# Nanobody substitutions against a viral Ig-like domain protein

The target was a bacterial Ig-like domain-containing protein from a virus.

Target sequence: MSAIINHAVASGKVGRGQAIQVNGKFDGLAQPHLVTLSLDGKVVEQIYTDQQGYFKAELDSKGLSVGAHTVSYFLEENTEAGQEHTGDIKVRVTK

Starting nanobody, numbered sequentially like the target: DVQLQASGGGSVQAGGSLRLSCVASQNIVDLWLVGWYRQVPGSQRERVALISPLGTDYAGSVEGRFTISRDNAKNSIYLQMNNLKPEDSAVYYCRAIRSRSYWGQGTQVTVSS

Backbone model:
Amino acid sequence: MSAIINHAVASGKVGRGQAIQVNGKFDGLAQPHLVTLSLDGKVVEQIYTDQQGYFKAELDSKGLSVGAHTVSYFLEENTEAGQEHTGDIKVRVTK
Amino acid sequence: DVQLQASGGGSVQAGGSLRLSCVASQNIVDLWLVGWYRQVPGSQRERVALISPLGTDYAGSVEGRFTISRDNAKNSIYLQMNNLKPEDSAVYYCRAIRSRSYWGQGTQVTVSS
């Protein structure tokens, strides 16, 4: 296994009620892996990457307050804790 | 930071049952990805069971025998382990995940034939 490079982006700004678009890629994966997405610490989505390591999700912003929020992602390549990939992405909800 | 305190380990004969507990210092067990991992000396730590608002996930080797659950009022998660086998012997760690991992200190489970 070579190095895995996590590239994840989300909408920088969304109006309340608009979907937060999350796109990412985990380089070096040999097969699809489960990605867990959280919004402000609450798990809201679990999806698999494709075979090239891409994933795409739309997160509901309805009910979020105006202001700053955090999308977090987590992927574990195997059952062992030493191979986790995580990160945070800032998102701003506007009126 | 979240602090996790694991307990409930012990010694049992094969076929027996144990229930592990993990108490969190903050009210996160209904929100975060949380669960149990185990480690035998000389091996890497392996995932046993996870729980989140979206559901549960189990390692194949324990499915049908182990049940993860949570009690938000007590800030706790549990692992009910039934039909234990000697190969289940390990230190069991609870884990909570947000943007990084938080680990409990572990509780030893020993299953004798």

All structures and binding effects here are model predictions, and experiments might show something different.

## The loops around target Gly41 to Gln46

Design 1 was p.Trp32Thr + p.Leu54Asn. In the binder, Trp32 of CDR1 had rested on target Gly41, and Leu54 of CDR2 on target Val43, Glu45 and Gln46. When the pair was modeled, the complex was destabilized. No reliable placement emerged, and the starting design was kept. Both substitutions traded a large hydrophobic group for a small polar one, which probably buried less surface.

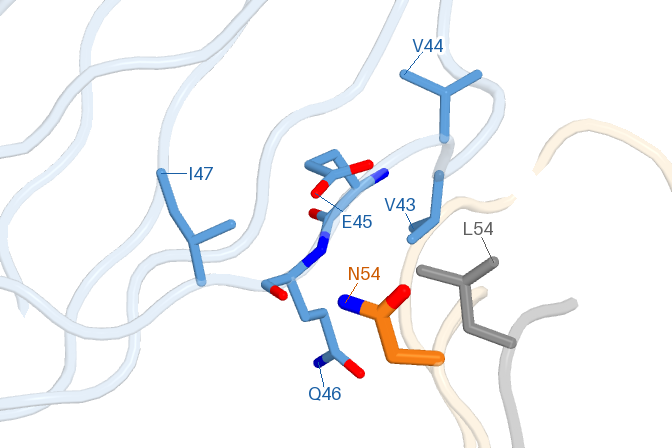
p.Leu54Asn laid onto the earlier design's pose near target Val43 to Ile47, with the old side chain gray, the new one orange and target residues blue. Dashes in these pictures mark polar contacts in a single prediction; the text counts only contacts that most of the models share.

Design 2 was p.Leu31Phe + p.Ser99Phe. Leu31 in CDR1 had lain against target Lys42 and hydrogen-bonded, backbone to backbone, with Val43; the backbone of Ser99 in CDR3 had bonded to target Thr86. Benchmarked against the starting design, the variant ranked lower for predicted binding. Its pose was uncertain. Either ring might have crowded a close backbone approach.

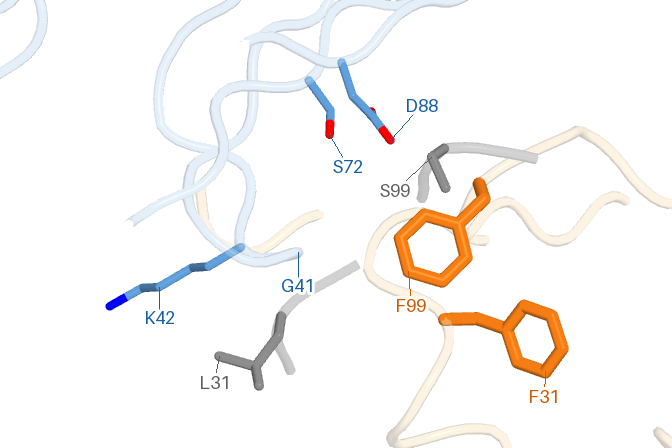
p.Ser99Phe + p.Leu31Phe with target Gly41, Lys42, Ser72 and Asp88.

Design 3 was p.Arg98Asn, at a CDR3 residue that had leaned on target Gly41. Predicted binding improved, and this became the best design so far. Asn98 only grazed target Ser38, Gly41 and Phe74. Binder Trp32 stopped packing on Gly41, and framework Arg47 lost its salt bridge to target Glu76. The contacts did not explain the gain, though a shorter side chain may have been easier to accommodate.

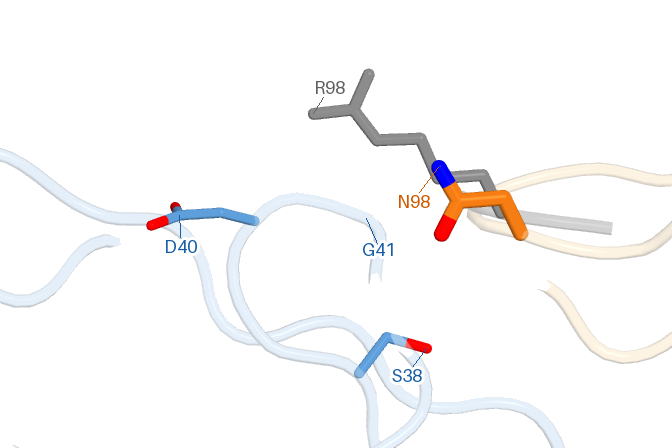
p.Arg98Asn with target Ser38, Asp40 and Gly41.

Design 4 was p.Trp32Leu. In the best design so far, Trp32 hydrogen-bonded to the backbone of target Gly41. Modeling the substitution strongly destabilized the complex, leaving no dependable pose. Leucine is hydrophobic but lacks both the broad ring and its NH donor, so hydrophobicity alone seemed insufficient here.

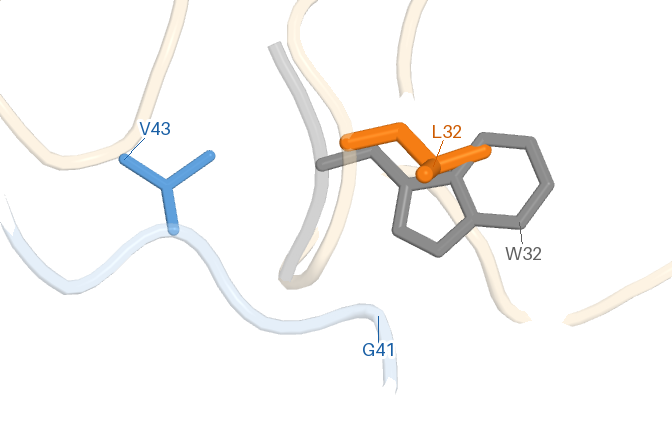
p.Trp32Leu with target Gly41 and Val43.

## CDR2 and CDR3 on the target's strands

Design 5 was p.Leu54Ile + p.Ser99Gly. Leu54 now covered target Val43, Val44, Glu45 and Gln46, and Ser99 still had its backbone bond to target Thr86. Against the best design so far, the variant ranked about equally for predicted binding and was not carried forward. Ile54 covered the same stretch and Gly99 made the same bond. This made chemical sense: isoleucine matches leucine in size and hydrophobicity, and a backbone bond needs no side chain.

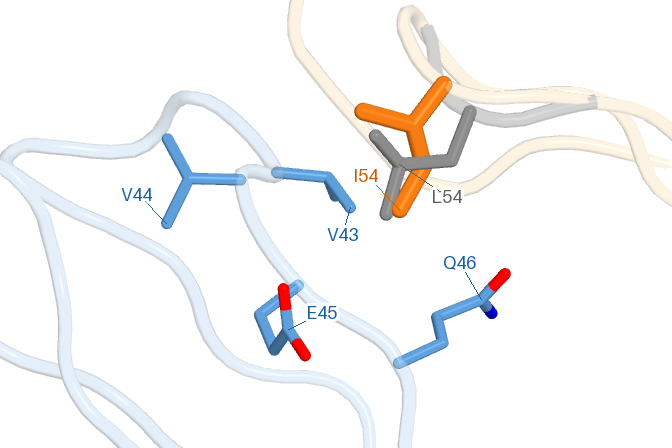
p.Leu54Ile with target Val43, Val44, Glu45 and Gln46.

Design 6, p.Leu54His + p.Ser99Asp, changed the same residues, one on target Val43 to Gln46 and the other bonded to Thr86. Computed binding deteriorated sharply, and the binder could not be placed with confidence. Histidine brought a polar ring to a site held by an aliphatic chain, and aspartate put negative charge near target Asp88. Either could have been responsible.

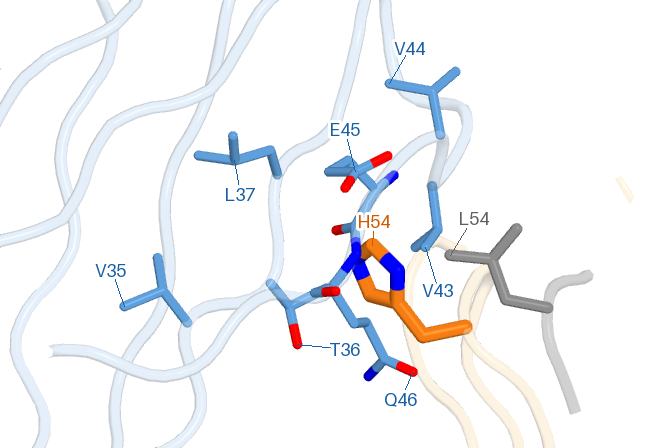
p.Leu54His laid onto the earlier design's pose, with target Val35 to Leu37 and Val43 to Gln46.

Design 7 was p.Pro53Tyr + p.Ser99Thr. Pro53 in CDR2 had sat against target Val43, and Ser99 had bonded to target Thr86. In the model, the complex was greatly destabilized and had no settled arrangement. Exchanging a compact, rigid proline for tyrosine was the more drastic step and may have reshaped CDR2, but a cost from the branched threonine could not be excluded.

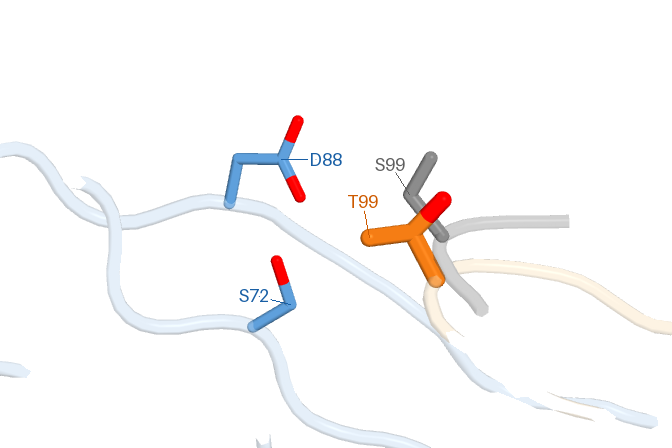
p.Ser99Thr with target Ser72 and Asp88.

Design 8 was p.Leu54Asn + p.Ile97Val + p.Asn98Arg. Leu54 had covered target Val43 to Gln46, Ile97 in CDR3 had pressed on target Phe74, and Asn98 had brushed Ser38, Gly41 and Phe74. The variant ranked far below the best design so far for predicted binding. No trustworthy pose remained. It reversed the gain of design 3 and shrank hydrophobic side chains in separate loops, so the costs may have added up.

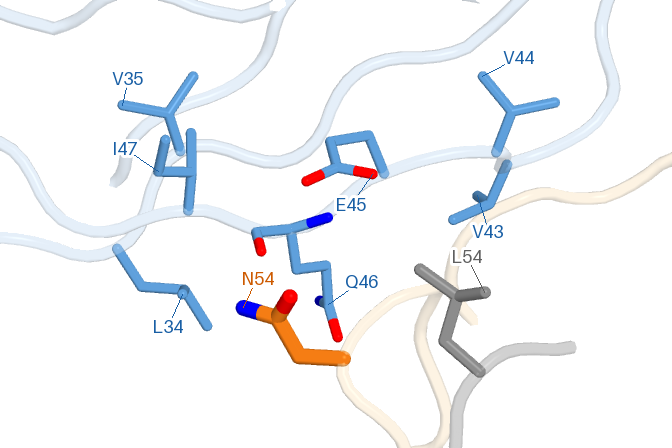
p.Leu54Asn laid onto the earlier design's pose, with target Leu34, Val35 and Val43 to Ile47.

Design 9 was p.Ser52Glu + p.Ser101Ala. Ser52 in CDR2 had touched target Val43, and Ser101 in CDR3 had hydrogen-bonded to target Glu84. Predicted binding deteriorated severely, with no clear docking position. Glutamate placed a longer, charged group beside a valine on an already acidic face, while alanine removed a hydroxyl donor. Their effects could not be separated.

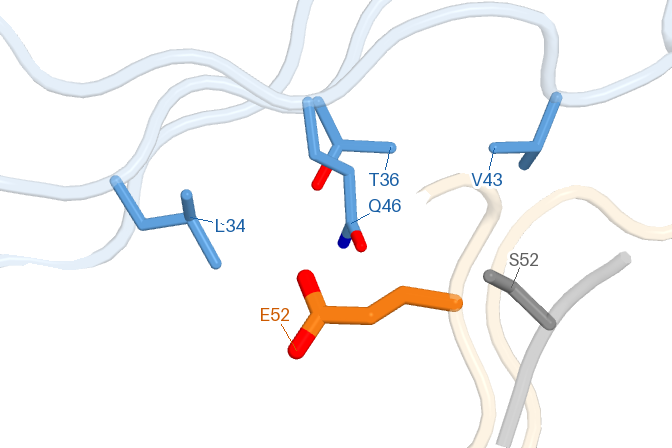
p.Ser52Glu laid onto the earlier design's pose, with target Leu34, Thr36, Val43 and Gln46.

## CDR1 and its neighbors near target Val43

Design 10 was p.Ile28Thr + p.Leu31Asp + p.Pro53Leu. Ile28 in CDR1 had made no lasting target contact, Leu31 had met target Lys42 and the Val43 backbone, and Pro53 had rested on Val43. When these were modeled, the complex was heavily destabilized and its geometry became uncertain. Aspartate might have paired with Lys42, but any such benefit was apparently outweighed, perhaps by the loss of leucine's packing or proline's rigidity.

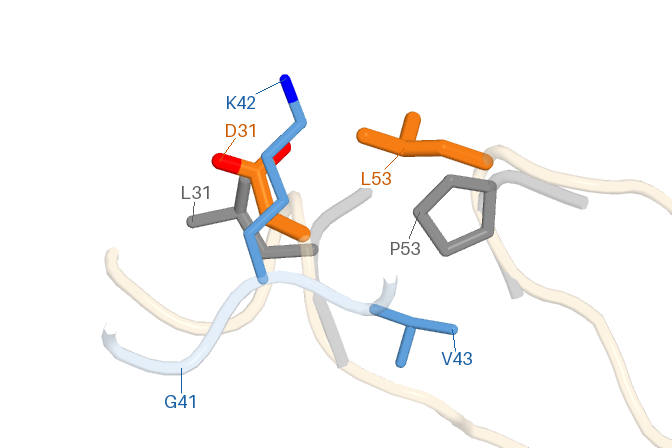
p.Leu31Asp + p.Pro53Leu with target Gly41, Lys42 and Val43.

Design 11 was p.Leu33Gly, at a CDR1 residue that had packed against target Thr36 and Phe74. Compared with the best design so far, it ranked much lower for predicted binding. The model found no convincing pose. Removing the whole side chain probably left a gap at a hydrophobic contact and loosened the loop.

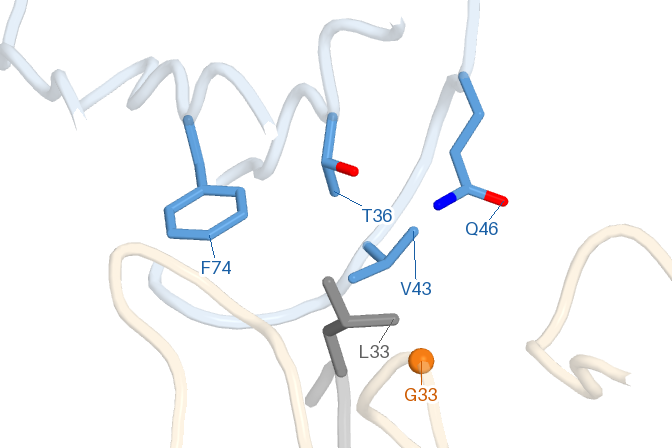
p.Leu33Gly with target Thr36, Val43, Gln46 and Phe74.

Design 12 was p.Leu33Tyr + p.Ser52Asn, replacing the leucine on target Thr36 and Phe74 and the serine on target Val43. Modeled binding deteriorated steeply, and the placement was unreliable. Both new residues were larger and lay near the same patch, so crowding was plausible, though neither was tested alone.

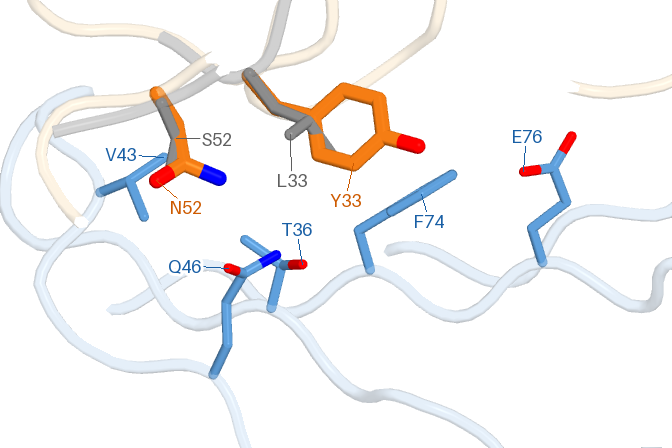
p.Leu33Tyr + p.Ser52Asn with target Thr36, Val43, Gln46, Phe74 and Glu76.

Design 13 was p.Leu54Phe + p.Ser99His. Leu54 had spanned target Val43 to Gln46, and Ser99 had bonded to target Thr86. The modeled complex was markedly destabilized, without a well-defined pose. Phenylalanine preserved hydrophobicity, which suggested that shape also mattered at position 54, unless the histidine caused the loss.

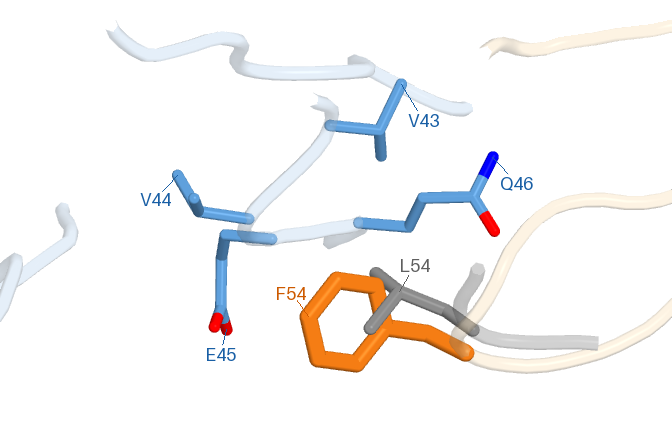
p.Leu54Phe with target Val43, Val44, Glu45 and Gln46.

## Around target Phe74 and the adjoining strands

Design 14 was p.Ser101Thr, at the serine that had hydrogen-bonded to target Glu84. It ranked about level with the best design so far for predicted binding and was not adopted. Thr101 only skimmed Glu84. Framework Gln44 also left target Glu80, and Ser99 lost its bond to target Thr86. That the outcome held steady suggested these contacts were not essential in this background.

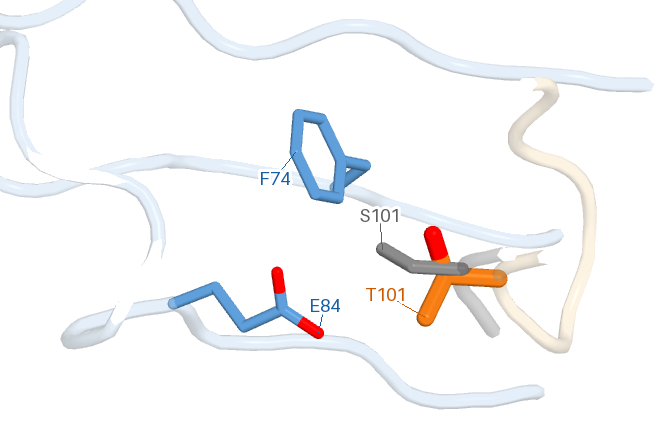
p.Ser101Thr with target Phe74 and Glu84.

Design 15 was p.Leu33Val + p.Thr56Ile. Leu33 had lain on target Thr36 and Phe74, while Thr56 in CDR2 had no persistent target contact. Predicted binding improved, making this the best design so far. Val33 packed on target Val43 instead, and Ile56 still had no steady partner. Binder Asn98 gained a hydrogen bond to target Ser38, and Ser101 settled against Phe74. Meanwhile, framework Tyr37 lost its bond to target Glu76, and Ser52 left Val43. Valine may have let the binder reseat while retaining the packing that glycine could not offer, but Ile56 may also have helped indirectly.

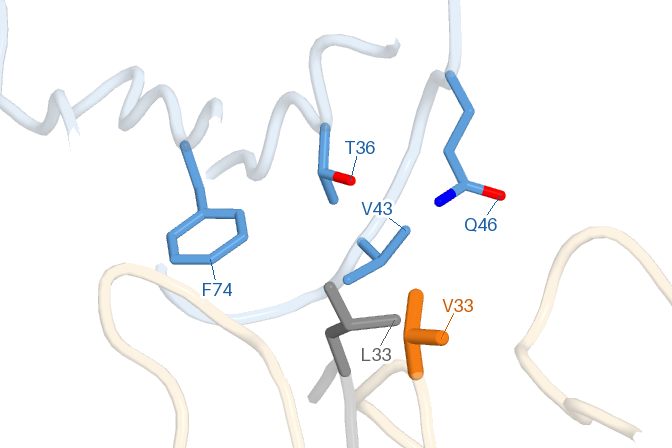
p.Leu33Val with target Thr36, Val43, Gln46 and Phe74.

Design 16 was p.Leu54Thr, at the leucine still covering target Val43 to Gln46. When it was modeled, the complex was strongly destabilized. Thr54 reached only Val44, and although binder Val33 picked up target Gln46, Asn98 lost its bond to target Ser38. As a lone substitution, this was the clearest evidence on position 54: threonine was probably too short and polar to cover the strand as leucine and isoleucine had.

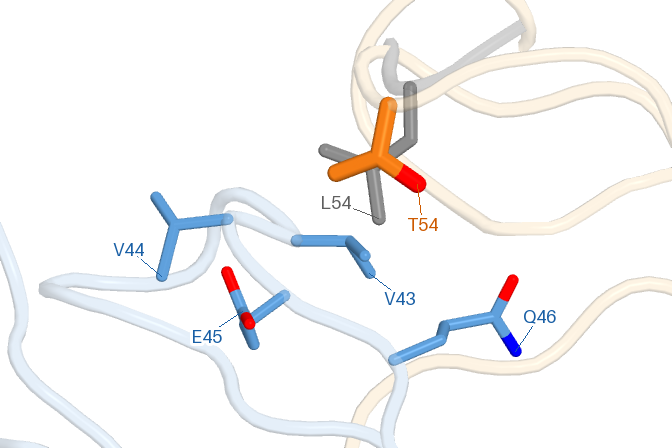
p.Leu54Thr with target Val43, Val44, Glu45 and Gln46.

## The target's acidic side chains

Design 17 was p.Trp32Tyr + p.Arg95Lys. By this point Trp32 only lightly touched target Gly41 and Val43, while Arg95 in CDR3 formed salt bridges with target Glu76 and Glu84. Benchmarked against the best design so far, the variant ranked lower for predicted binding. Tyr32 made the same light contacts, but Lys95 reached only Glu76, and the bond from binder Asn98 to target Ser38 disappeared. Arginine's broad guanidinium group likely spanned the glutamates better than lysine's amine, although the tyrosine may have shared the cost.

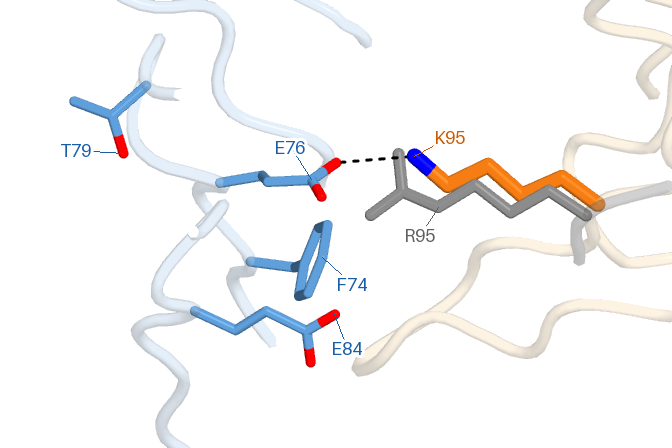
p.Arg95Lys with target Phe74, Glu76, Thr79 and Glu84.

Design 18 was p.Asp30Ser + p.Ser99Arg + p.Arg100Lys. Asp30 in CDR1 had no stable target contact. In CDR3, Ser99 now just brushed target Ser72, Phe74 and Thr86, and Arg100 brushed Phe74 and Glu84. Computed binding improved, and the variant became the best design so far. Arg99 packed on target Ser72 and Asp88, formed a salt bridge with Asp88 and restored the backbone bond to Thr86. Ser30 and Lys100 behaved like their predecessors. The new charge pair was a plausible explanation, but it was not isolated, and removing Asp30's negative charge might also have suited this acidic face.

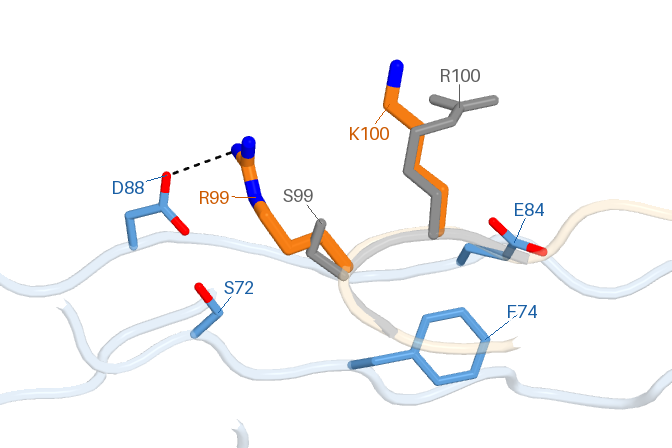
p.Ser99Arg + p.Arg100Lys with target Ser72, Phe74, Glu84 and Asp88.

Design 19 was p.Leu54Phe + p.Arg99Asn + p.Ser101Arg. Leu54 had covered target Val43 to Gln46, Arg99 had engaged Ser72, Thr86 and Asp88, and Ser101 had rested on Phe74 while bonding to Glu84. In the model, the complex was severely destabilized, and no credible pose was found. Asparagine could not form the salt bridge, and the bulkier residues at 54 and 101 may have fitted poorly.

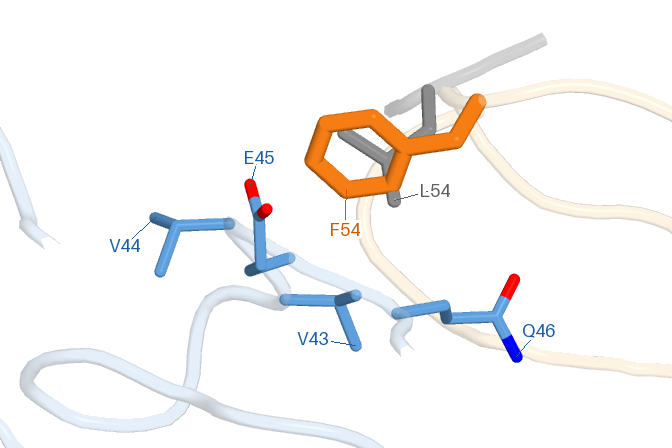
p.Leu54Phe with target Val43, Val44, Glu45 and Gln46.

## The whole interface

Design 18 was the best overall, with a confidently modeled interface and far better predicted binding than the start. It carried p.Asp30Ser + p.Leu33Val + p.Thr56Ile + p.Arg98Asn + p.Ser99Arg + p.Arg100Lys.

Its sequence: DVQLQASGGGSVQAGGSLRLSCVASQNIVSLWVVGWYRQVPGSQRERVALISPLGIDYAGSVEGRFTISRDNAKNSIYLQMNNLKPEDSAVYYCRAINRKSYWGQGTQVTVSS

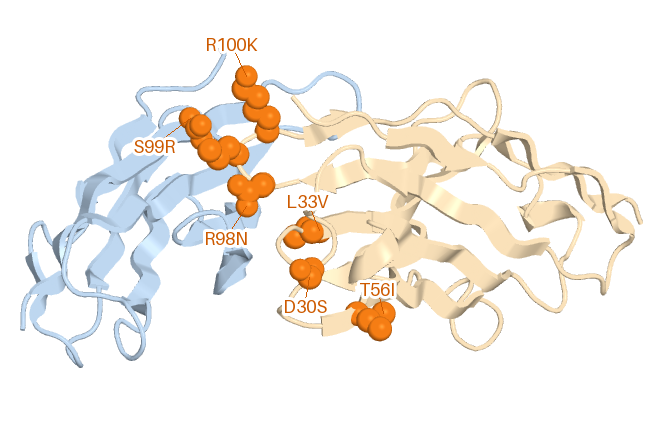
The whole final complex, with the target pale blue, the binder pale orange and side chains that differ from the start as orange spheres.

Along target Gly41 to Gln46, the predictions favored closely fitted hydrophobic residues. Binder Leu31 packed on Lys42 and paired with the Val43 backbone, Trp32 hydrogen-bonded to the Gly41 backbone, and Val33 and Pro53 rested on Val43. Position 54 appeared to need a medium-sized aliphatic chain, leucine or isoleucine.

On the neighboring strands, the predictions favored positive charges that reached the target's acids: binder Arg95 for Glu76 and Glu84, and Arg99 for Asp88. Around these, Ile97 and a small hydroxyl-bearing residue at 101 sat by target Phe74, and a short polar Asn98 bonded to target Ser38. The framework contributed too, with Tyr37 and Trp103 on target Thr79, and Gln44 and Arg45 on Glu80.

The clearest things to avoid, each predicted to be costly alone, were leucine at binder position 32, glycine at 33 and threonine at 54; arginine at 98 also fared worse than asparagine. With less certainty, since they came in combinations, the predictions disfavored replacing Pro53, lysine at 95, rings at 31, 33, 54 or 99, and acidic residues at 31, 52 or 99.